Side-chain replacements in a minibinder against rice glutaredoxin-S11

The target is the glutaredoxin domain of monothiol glutaredoxin-S11 from Oryza sativa subsp. japonica: NKRLEQLVNSHPVFLFMKGTPEQPRCGFSRKVVDVLKQEGVEFGSFDILTDNDVREGMKKFSNWPTFPQLYCKGELLGGCDIVIAMHESGELKDVFKEHNIPL

The starting binder has 83 residues: PSLREELAEAAKEILEKMKRLVRREGGSESFMQDVESLEFSLKNPRKLLKVARQIKRLYNPYFEKDEELAEVYRRVMRKRRRV

In silico complex, binder last:
Amino acid sequence: NKRLEQLVNSHPVFLFMKGTPEQPRCGFSRKVVDVLKQEGVEFGSFDILTDNDVREGMKKFSNWPTFPQLYCKGELLGGCDIVIAMHESGELKDVFKEHNIPL
Amino acid sequence: PSLREELAEAAKEILEKMKRLVRREGGSESFMQDVESLEFSLKNPRKLLKVARQIKRLYNPYFEKDEELAEVYRRVMRKRRRV
Repeated sequence: NKRLEQLVNSHPVFLFMKGTPEQPRCGFSRKVVDVLKQEGVEFGSFDILTDNDVREGMKKFSNWPTFPQLYCKGELLGGCDIVIAMHESGELKDVFKEHNIPL
Repeated sequence: PSLREELAEAAKEILEKMKRLVRREGGSESFMQDVESLEFSLKNPRKLLKVARQIKRLYNPYFEKDEELAEVYRRVMRKRRRV
């Protein structure tokens, strides 16, 4: 769990996804990447397809069994559709501003 | 039952109704995945308030056209404030 906590906190905005931001391997992961690009936020990411220990560990760590998972300052915001909904409502930008995330 | 138990039952109910509505009318697979993940997360009682917040994030004007779902949503939000 120390490794997982270090990953989650390695960047203020962190995305666990299938694939990379340059080559998403899942449509849901691609949608979250697109949202983050539209928001103009820099983010870190981890391709859970490259490390099954991280993939399975994050399900237990977060109590959230699916991917993508988007984190801000160590707190899980949600999966694909929660992130999309937050983007469409403006709440995602508000959360980033409240945590002093550069936009 | 306690206020937390009432909120937990209301949260279960709204997630079930959201799934049924989306299944009947055709909907996003990613939406269904998030609802199912919320159902899983709700099994951990320490996640109850987070789940309620995330329900609020997913709720949108489309759901207000289903009166039963809208009433459960209002009940969840009312109970959340009291907890």

The binder's second helix lies against target Phe28, a target loop running from Asn63 to Phe67, and the start of a target helix bearing Asp81 and Ile82. Its third helix also meets that target helix and reaches target Leu77 and Glu91. All structures and binding outcomes here are computed predictions, not measurements.

Each variant is built on the template, the best design so far. Residues belong to the binder unless identified as the target's.

Variant 1. F40V/P61R replaces Phe40 in helix 2, which rests against target Asn63 and Pro65, and Pro61 in helix 3, which has no lasting target contact. Against the template, the pair likely loses on predicted binding, though with some doubt. Val40 keeps only target Pro65, while Arg61 forms salt bridges with target Asp81 and Glu88 and touches target Ile84 and Ala85. These contacts do not explain a loss, and the template stays.

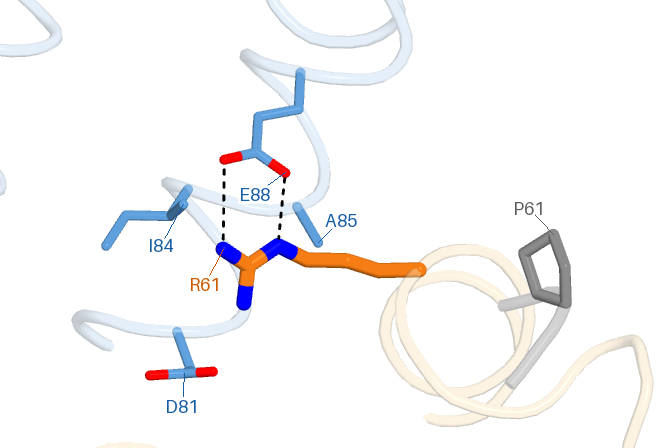
P61R near target Asp81, Ile84, Ala85 and Glu88, with the old binder overlaid on the new pose, the old side chain gray, the new one orange and target residues blue. Only one of the repeated predictions is pictured each time, with dashes for its possible hydrogen bonds; a bond that most other predictions lack is treated as absent in the text.

Variant 2. L21V/Q33E changes Leu21, away from the interface in helix 1, and Gln33 in helix 2, which touches target Phe28 and Thr66 and hydrogen-bonds to the target Phe67 backbone. The pair appears to have little effect on predicted binding and is not kept. Glu33 retains only target Phe28, but Asn44 gains a hydrogen bond to target Asn63 and Arg53 a salt bridge with target Glu91, which may compensate.

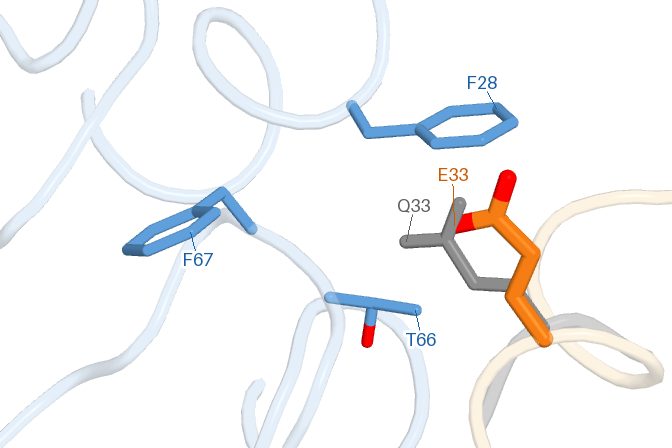
Q33E beside target Phe28, Thr66 and Phe67.

Variant 3. D34Y/L58V replaces Asp34 in helix 2, which hydrogen-bonds to the backbone of target Cys80, Asp81 and Ile82, and Leu58 in helix 3, which leans on the last two. The modelled complex binds far less tightly than the template, and its arrangement is uncertain. A carboxylate suits the exposed backbone NH groups at the start of a helix, so tyrosine plausibly removes an anchor, although the shorter Val58 may contribute.

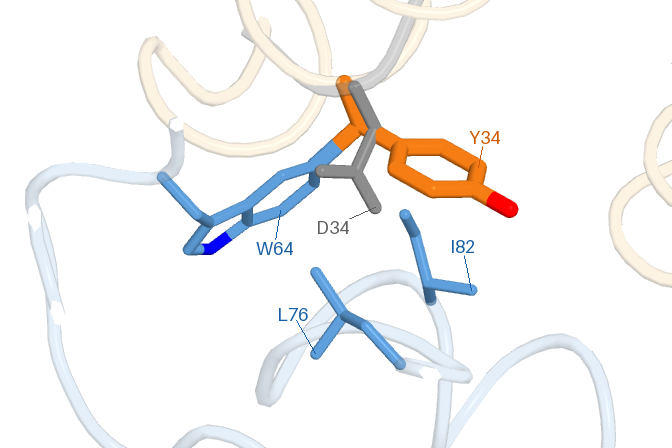
D34Y with target Trp64, Leu76 and Ile82, the old binder overlaid on the new pose.

Variant 4. S37Y/S41T alters two serines in helix 2. Ser37 nestles against target Trp64 and Pro65 and hydrogen-bonds to target Thr66, while the Ser41 backbone bonds to target Asn63. Against the template, the pair is predicted to lose heavily. No reliable structure emerges, but the helix probably runs too close to the target loop to admit larger side chains.

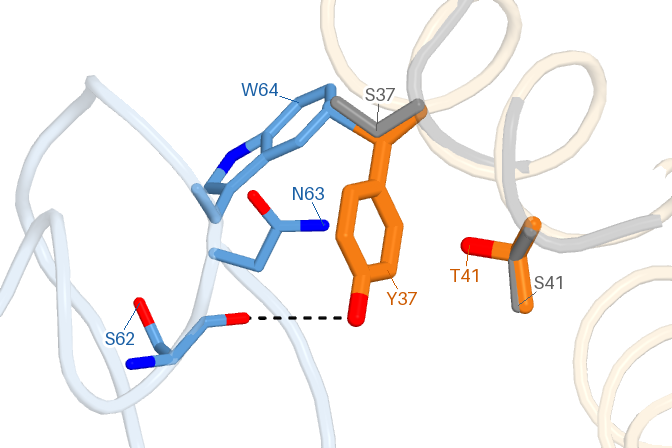
S37Y/S41T with target Ser62, Asn63 and Trp64, the old binder overlaid on the new pose.

Variant 5. F31L/P61R replaces Phe31 in helix 2, which touches target Asp81 and bonds to it through the backbone, along with the noncontacting Pro61. The pair appears to improve predicted binding and becomes the template. Leu31 preserves both contacts, Arg61 lies against target Ala85 and Glu88, and Asn44 bonds to target Asn63. Arginine extends the interface, and removing proline may steady helix 3, but neither replacement is tested alone.

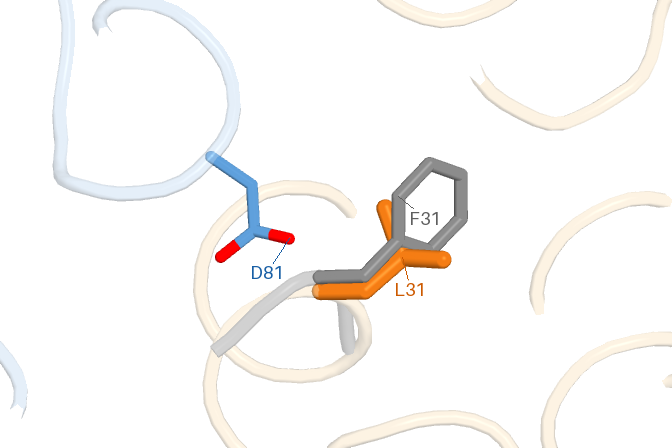
F31L beside target Asp81.

Variant 6. L31D/S37M changes Leu31, next to target Asp81, and Ser37, the hydrogen-bond partner of target Thr66. The complex is expected to bind far less tightly than the template, and the binder cannot be placed with confidence. Repulsion between the two aspartates and crowding of the target loop by methionine are both plausible causes.

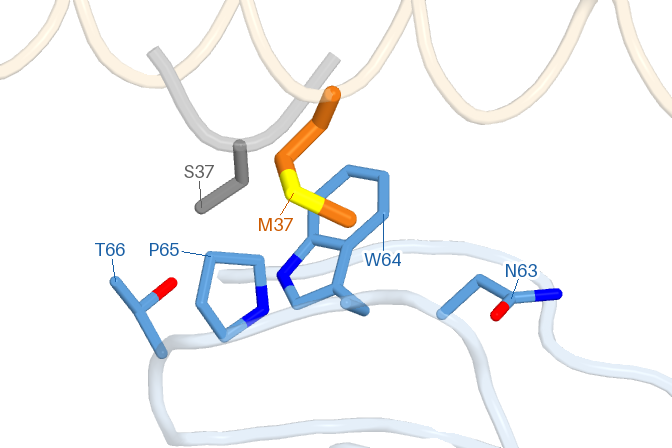
S37M with target Asn63, Trp64, Pro65 and Thr66.

Variant 7. K50R replaces a lysine in helix 3 that only grazes target Glu75. Against the template, K50R likely wins on predicted binding, and it is carried forward. Arg50 hydrogen-bonds to the target Ser62 backbone and rests on target Leu76, while Lys47 gains contact with target Ser62. The charge is unchanged, so the benefit probably comes from arginine's reach and its broad hydrogen-bonding head.

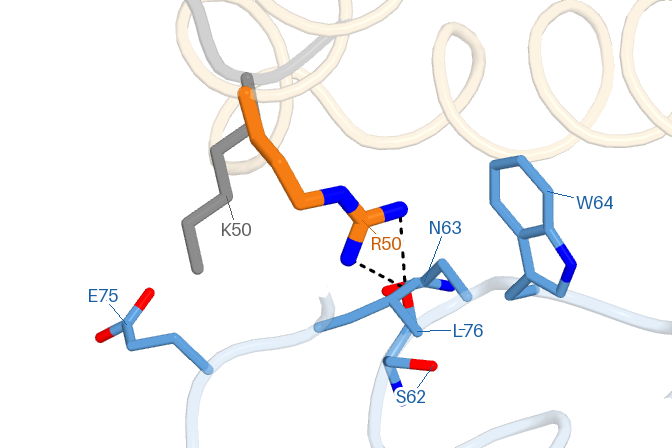
K50R among target Ser62, Asn63, Trp64, Glu75 and Leu76.

Variant 8. S37I/S41I replaces Ser37, bonded to target Thr66, and Ser41, now bonded to the target Asn63 backbone. The pair appears to impair predicted binding severely, leaving no dependable pose. Isoleucine has no hydroxyl and branches close to the backbone, so it likely both forfeits hydrogen bonds and crowds the loop.

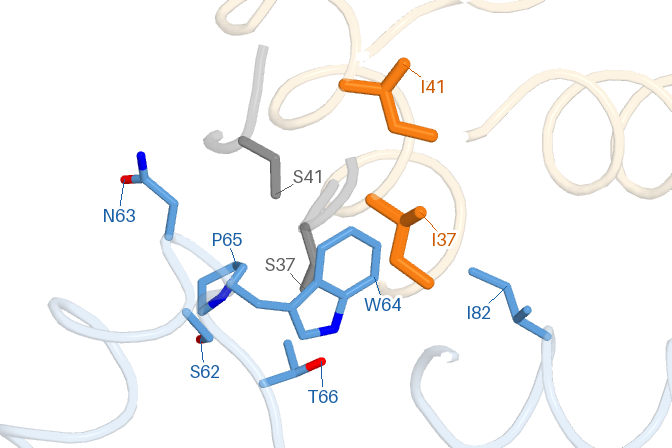
S37I/S41I with target Ser62 through Thr66 and Ile82.

Variant 9. Q33W/S41L changes Gln33 and Ser41, which hydrogen-bond to the target backbone at Phe67 and Asn63, respectively. The computed complex binds far less tightly than the template, with no trustworthy contacts to inspect. Trading polar groups for bulk at both ends of the target loop may unseat helix 2, though the two effects cannot be separated.

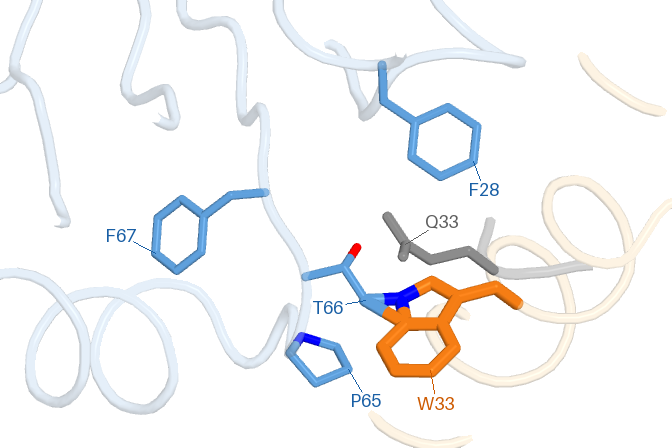
Q33W with target Phe28, Pro65, Thr66 and Phe67.

Variant 10. D34N/Y62L replaces Asp34, bonded to the backbone of target Asp81 and Ile82, and Tyr62 in helix 3, bonded to both the side chain and backbone of target Asp81. Against the template, the pair is predicted to lose by a wide margin, and its placement is unresolved. Asparagine keeps aspartate's size without its charge, and leucine lacks tyrosine's hydroxyl, so either could loosen the hold on the target helix.

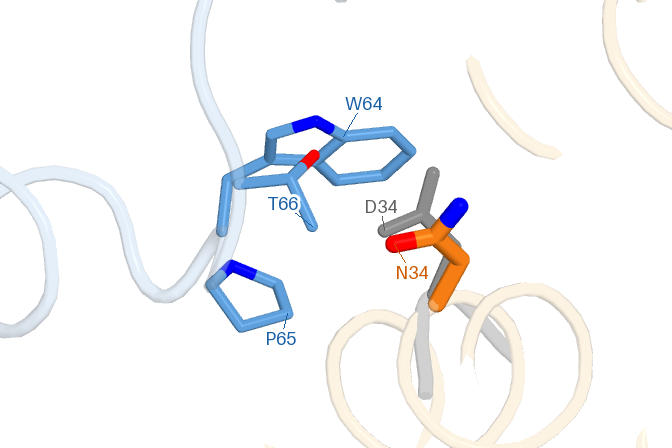
D34N with target Trp64, Pro65 and Thr66, the old binder overlaid on the new pose.

Variant 11. F40V alone removes the ring lying against target Asn63 and Pro65. It appears to leave predicted binding about the same, so the template stays. Val40 still touches target Pro65, and Ser41 gains a backbone-to-backbone hydrogen bond with target Asn63, perhaps offsetting the lost packing.

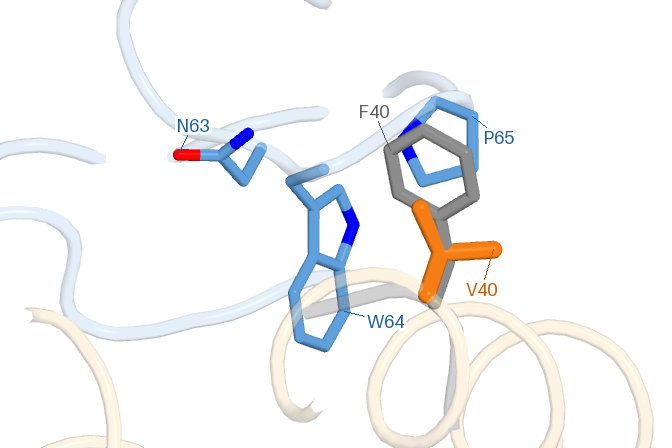
F40V beside target Asn63, Trp64 and Pro65.

Variant 12. S41M/K47Y replaces Ser41, bonded to the target Asn63 backbone, and the loop residue Lys47, which touches target Ser62 and Asn63. The modelled complex binds less tightly than the template. Met41 reaches target Trp64 and Tyr47 touches target Asn63, but the serine's side-chain bond disappears and Asn44 loses its hold on target Asn63. The added nonpolar contact seemingly cannot repay those losses.

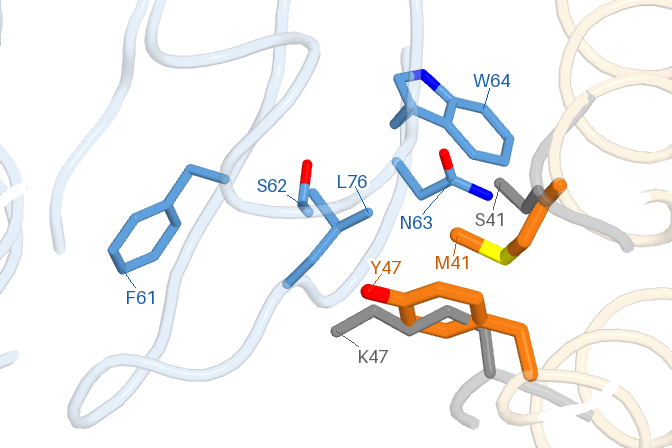
S41M/K47Y with target Phe61 through Trp64 and Leu76.

Variant 13. L38I/F40V changes Leu38 in helix 2, which sits against target Trp64 and Ile82, and Phe40, against target Asn63 and Pro65. The pair appears to improve predicted binding slightly and becomes the template. Ile38 keeps both partners, Val40 keeps target Pro65, Ser41 adds the backbone bond to target Asn63, and Gln54 meets target Trp64. Since F40V alone ties, the small gain probably involves Ile38, perhaps through a subtly better fit.

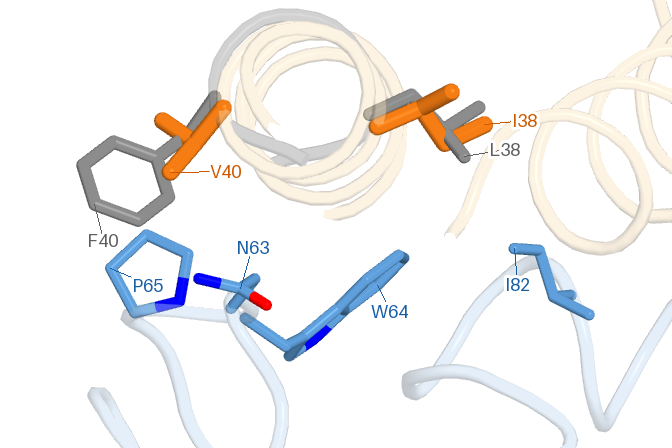
L38I/F40V with target Asn63, Trp64, Pro65 and Ile82.

Variant 14. S41L/K47M replaces Ser41, which bonds to target Asn63 through both side chain and backbone, and Lys47, now only brushing target Phe61 through Asn63. Against the template, the pair likely loses on predicted binding. Both new side chains make scant contact, and Asn44 again loses its bond to target Asn63, although Arg50 gains a salt bridge with target Glu75. Lys47 has little contact to lose, so the missing serine is the likelier cause.

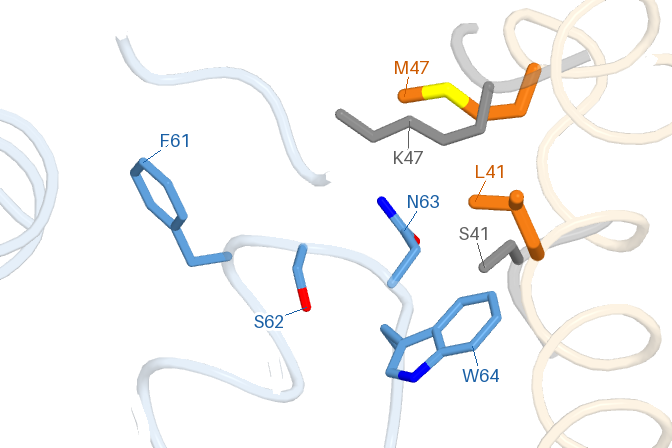
S41L/K47M with target Phe61, Ser62, Asn63 and Trp64.

Variant 15. L31G/R57N changes Leu31, against target Asp81, and Arg57 in helix 3, which bonds to the target Leu77 backbone, lies along target Ile82 and Met86, and forms a salt bridge with target Glu91. The complex is predicted to bind far less tightly than the template. Asn57 reaches only target Ile82, while Gly31 offers just a backbone bond to target Asp81. Losing arginine's network probably matters, and glycine may also destabilize helix 2.

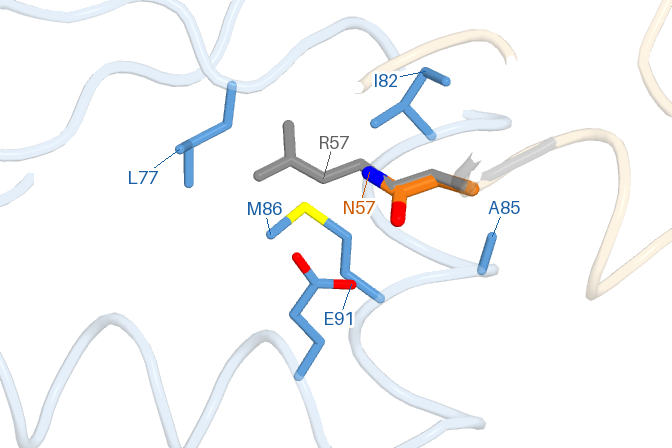
R57N with target Leu77, Ile82, Ala85, Met86 and Glu91.

Variant 16. L31K replaces only the leucine resting on target Asp81. Against the template, it likely loses on predicted binding. Lys31 hardly reaches the aspartate and forms no salt bridge, suggesting that packing is worth more here than a nearby opposite charge.

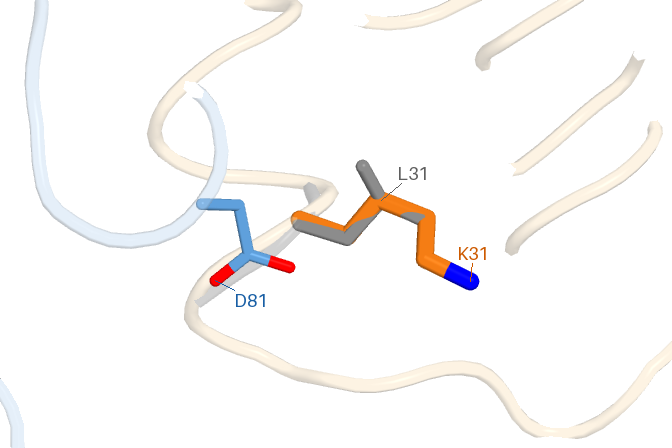
L31K beside target Asp81.

The best design is variant 13, which carries F31L/L38I/F40V/K50R/P61R. It has a confidently modelled interface and is predicted to bind far better than the start.

Its sequence is: PSLREELAEAAKEILEKMKRLVRREGGSESLMQDVESIEVSLKNPRKLLRVARQIKRLYNRYFEKDEELAEVYRRVMRKRRRV

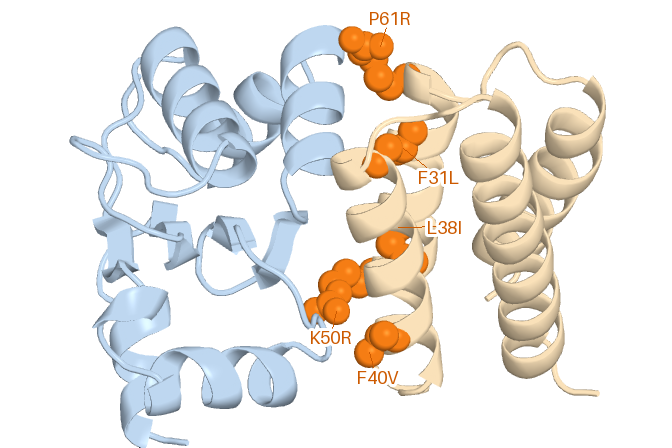
The final complex, with the target pale blue, the binder pale orange and side chains that differ from the start as orange spheres.

The predictions favor a binder whose second helix meets the target loop with small hydroxyl side chains, Ser37 and Ser41, and offers Asp34 to the backbone at the start of the target helix. Aliphatic residues suit position 31, against target Asp81, and position 38, against target Trp64 and Ile82. Position 40 accepts valine or phenylalanine, and position 33 seems to accept glutamine or glutamate.

On helix 3, they favor long arginines: Arg50 toward target Ser62 and Leu76, Arg57 toward target Leu77 and Glu91, and Arg61 toward target Ala85 and Glu88. Leu58 and Tyr62 complete the surface around target Asp81. Of these, only Arg50 is supported by a single replacement. The changes to avoid, mostly inferred from paired replacements, are bulk at 37 or 41, charge or glycine at 31, loss of the carboxylate at 34, and a short side chain at 57.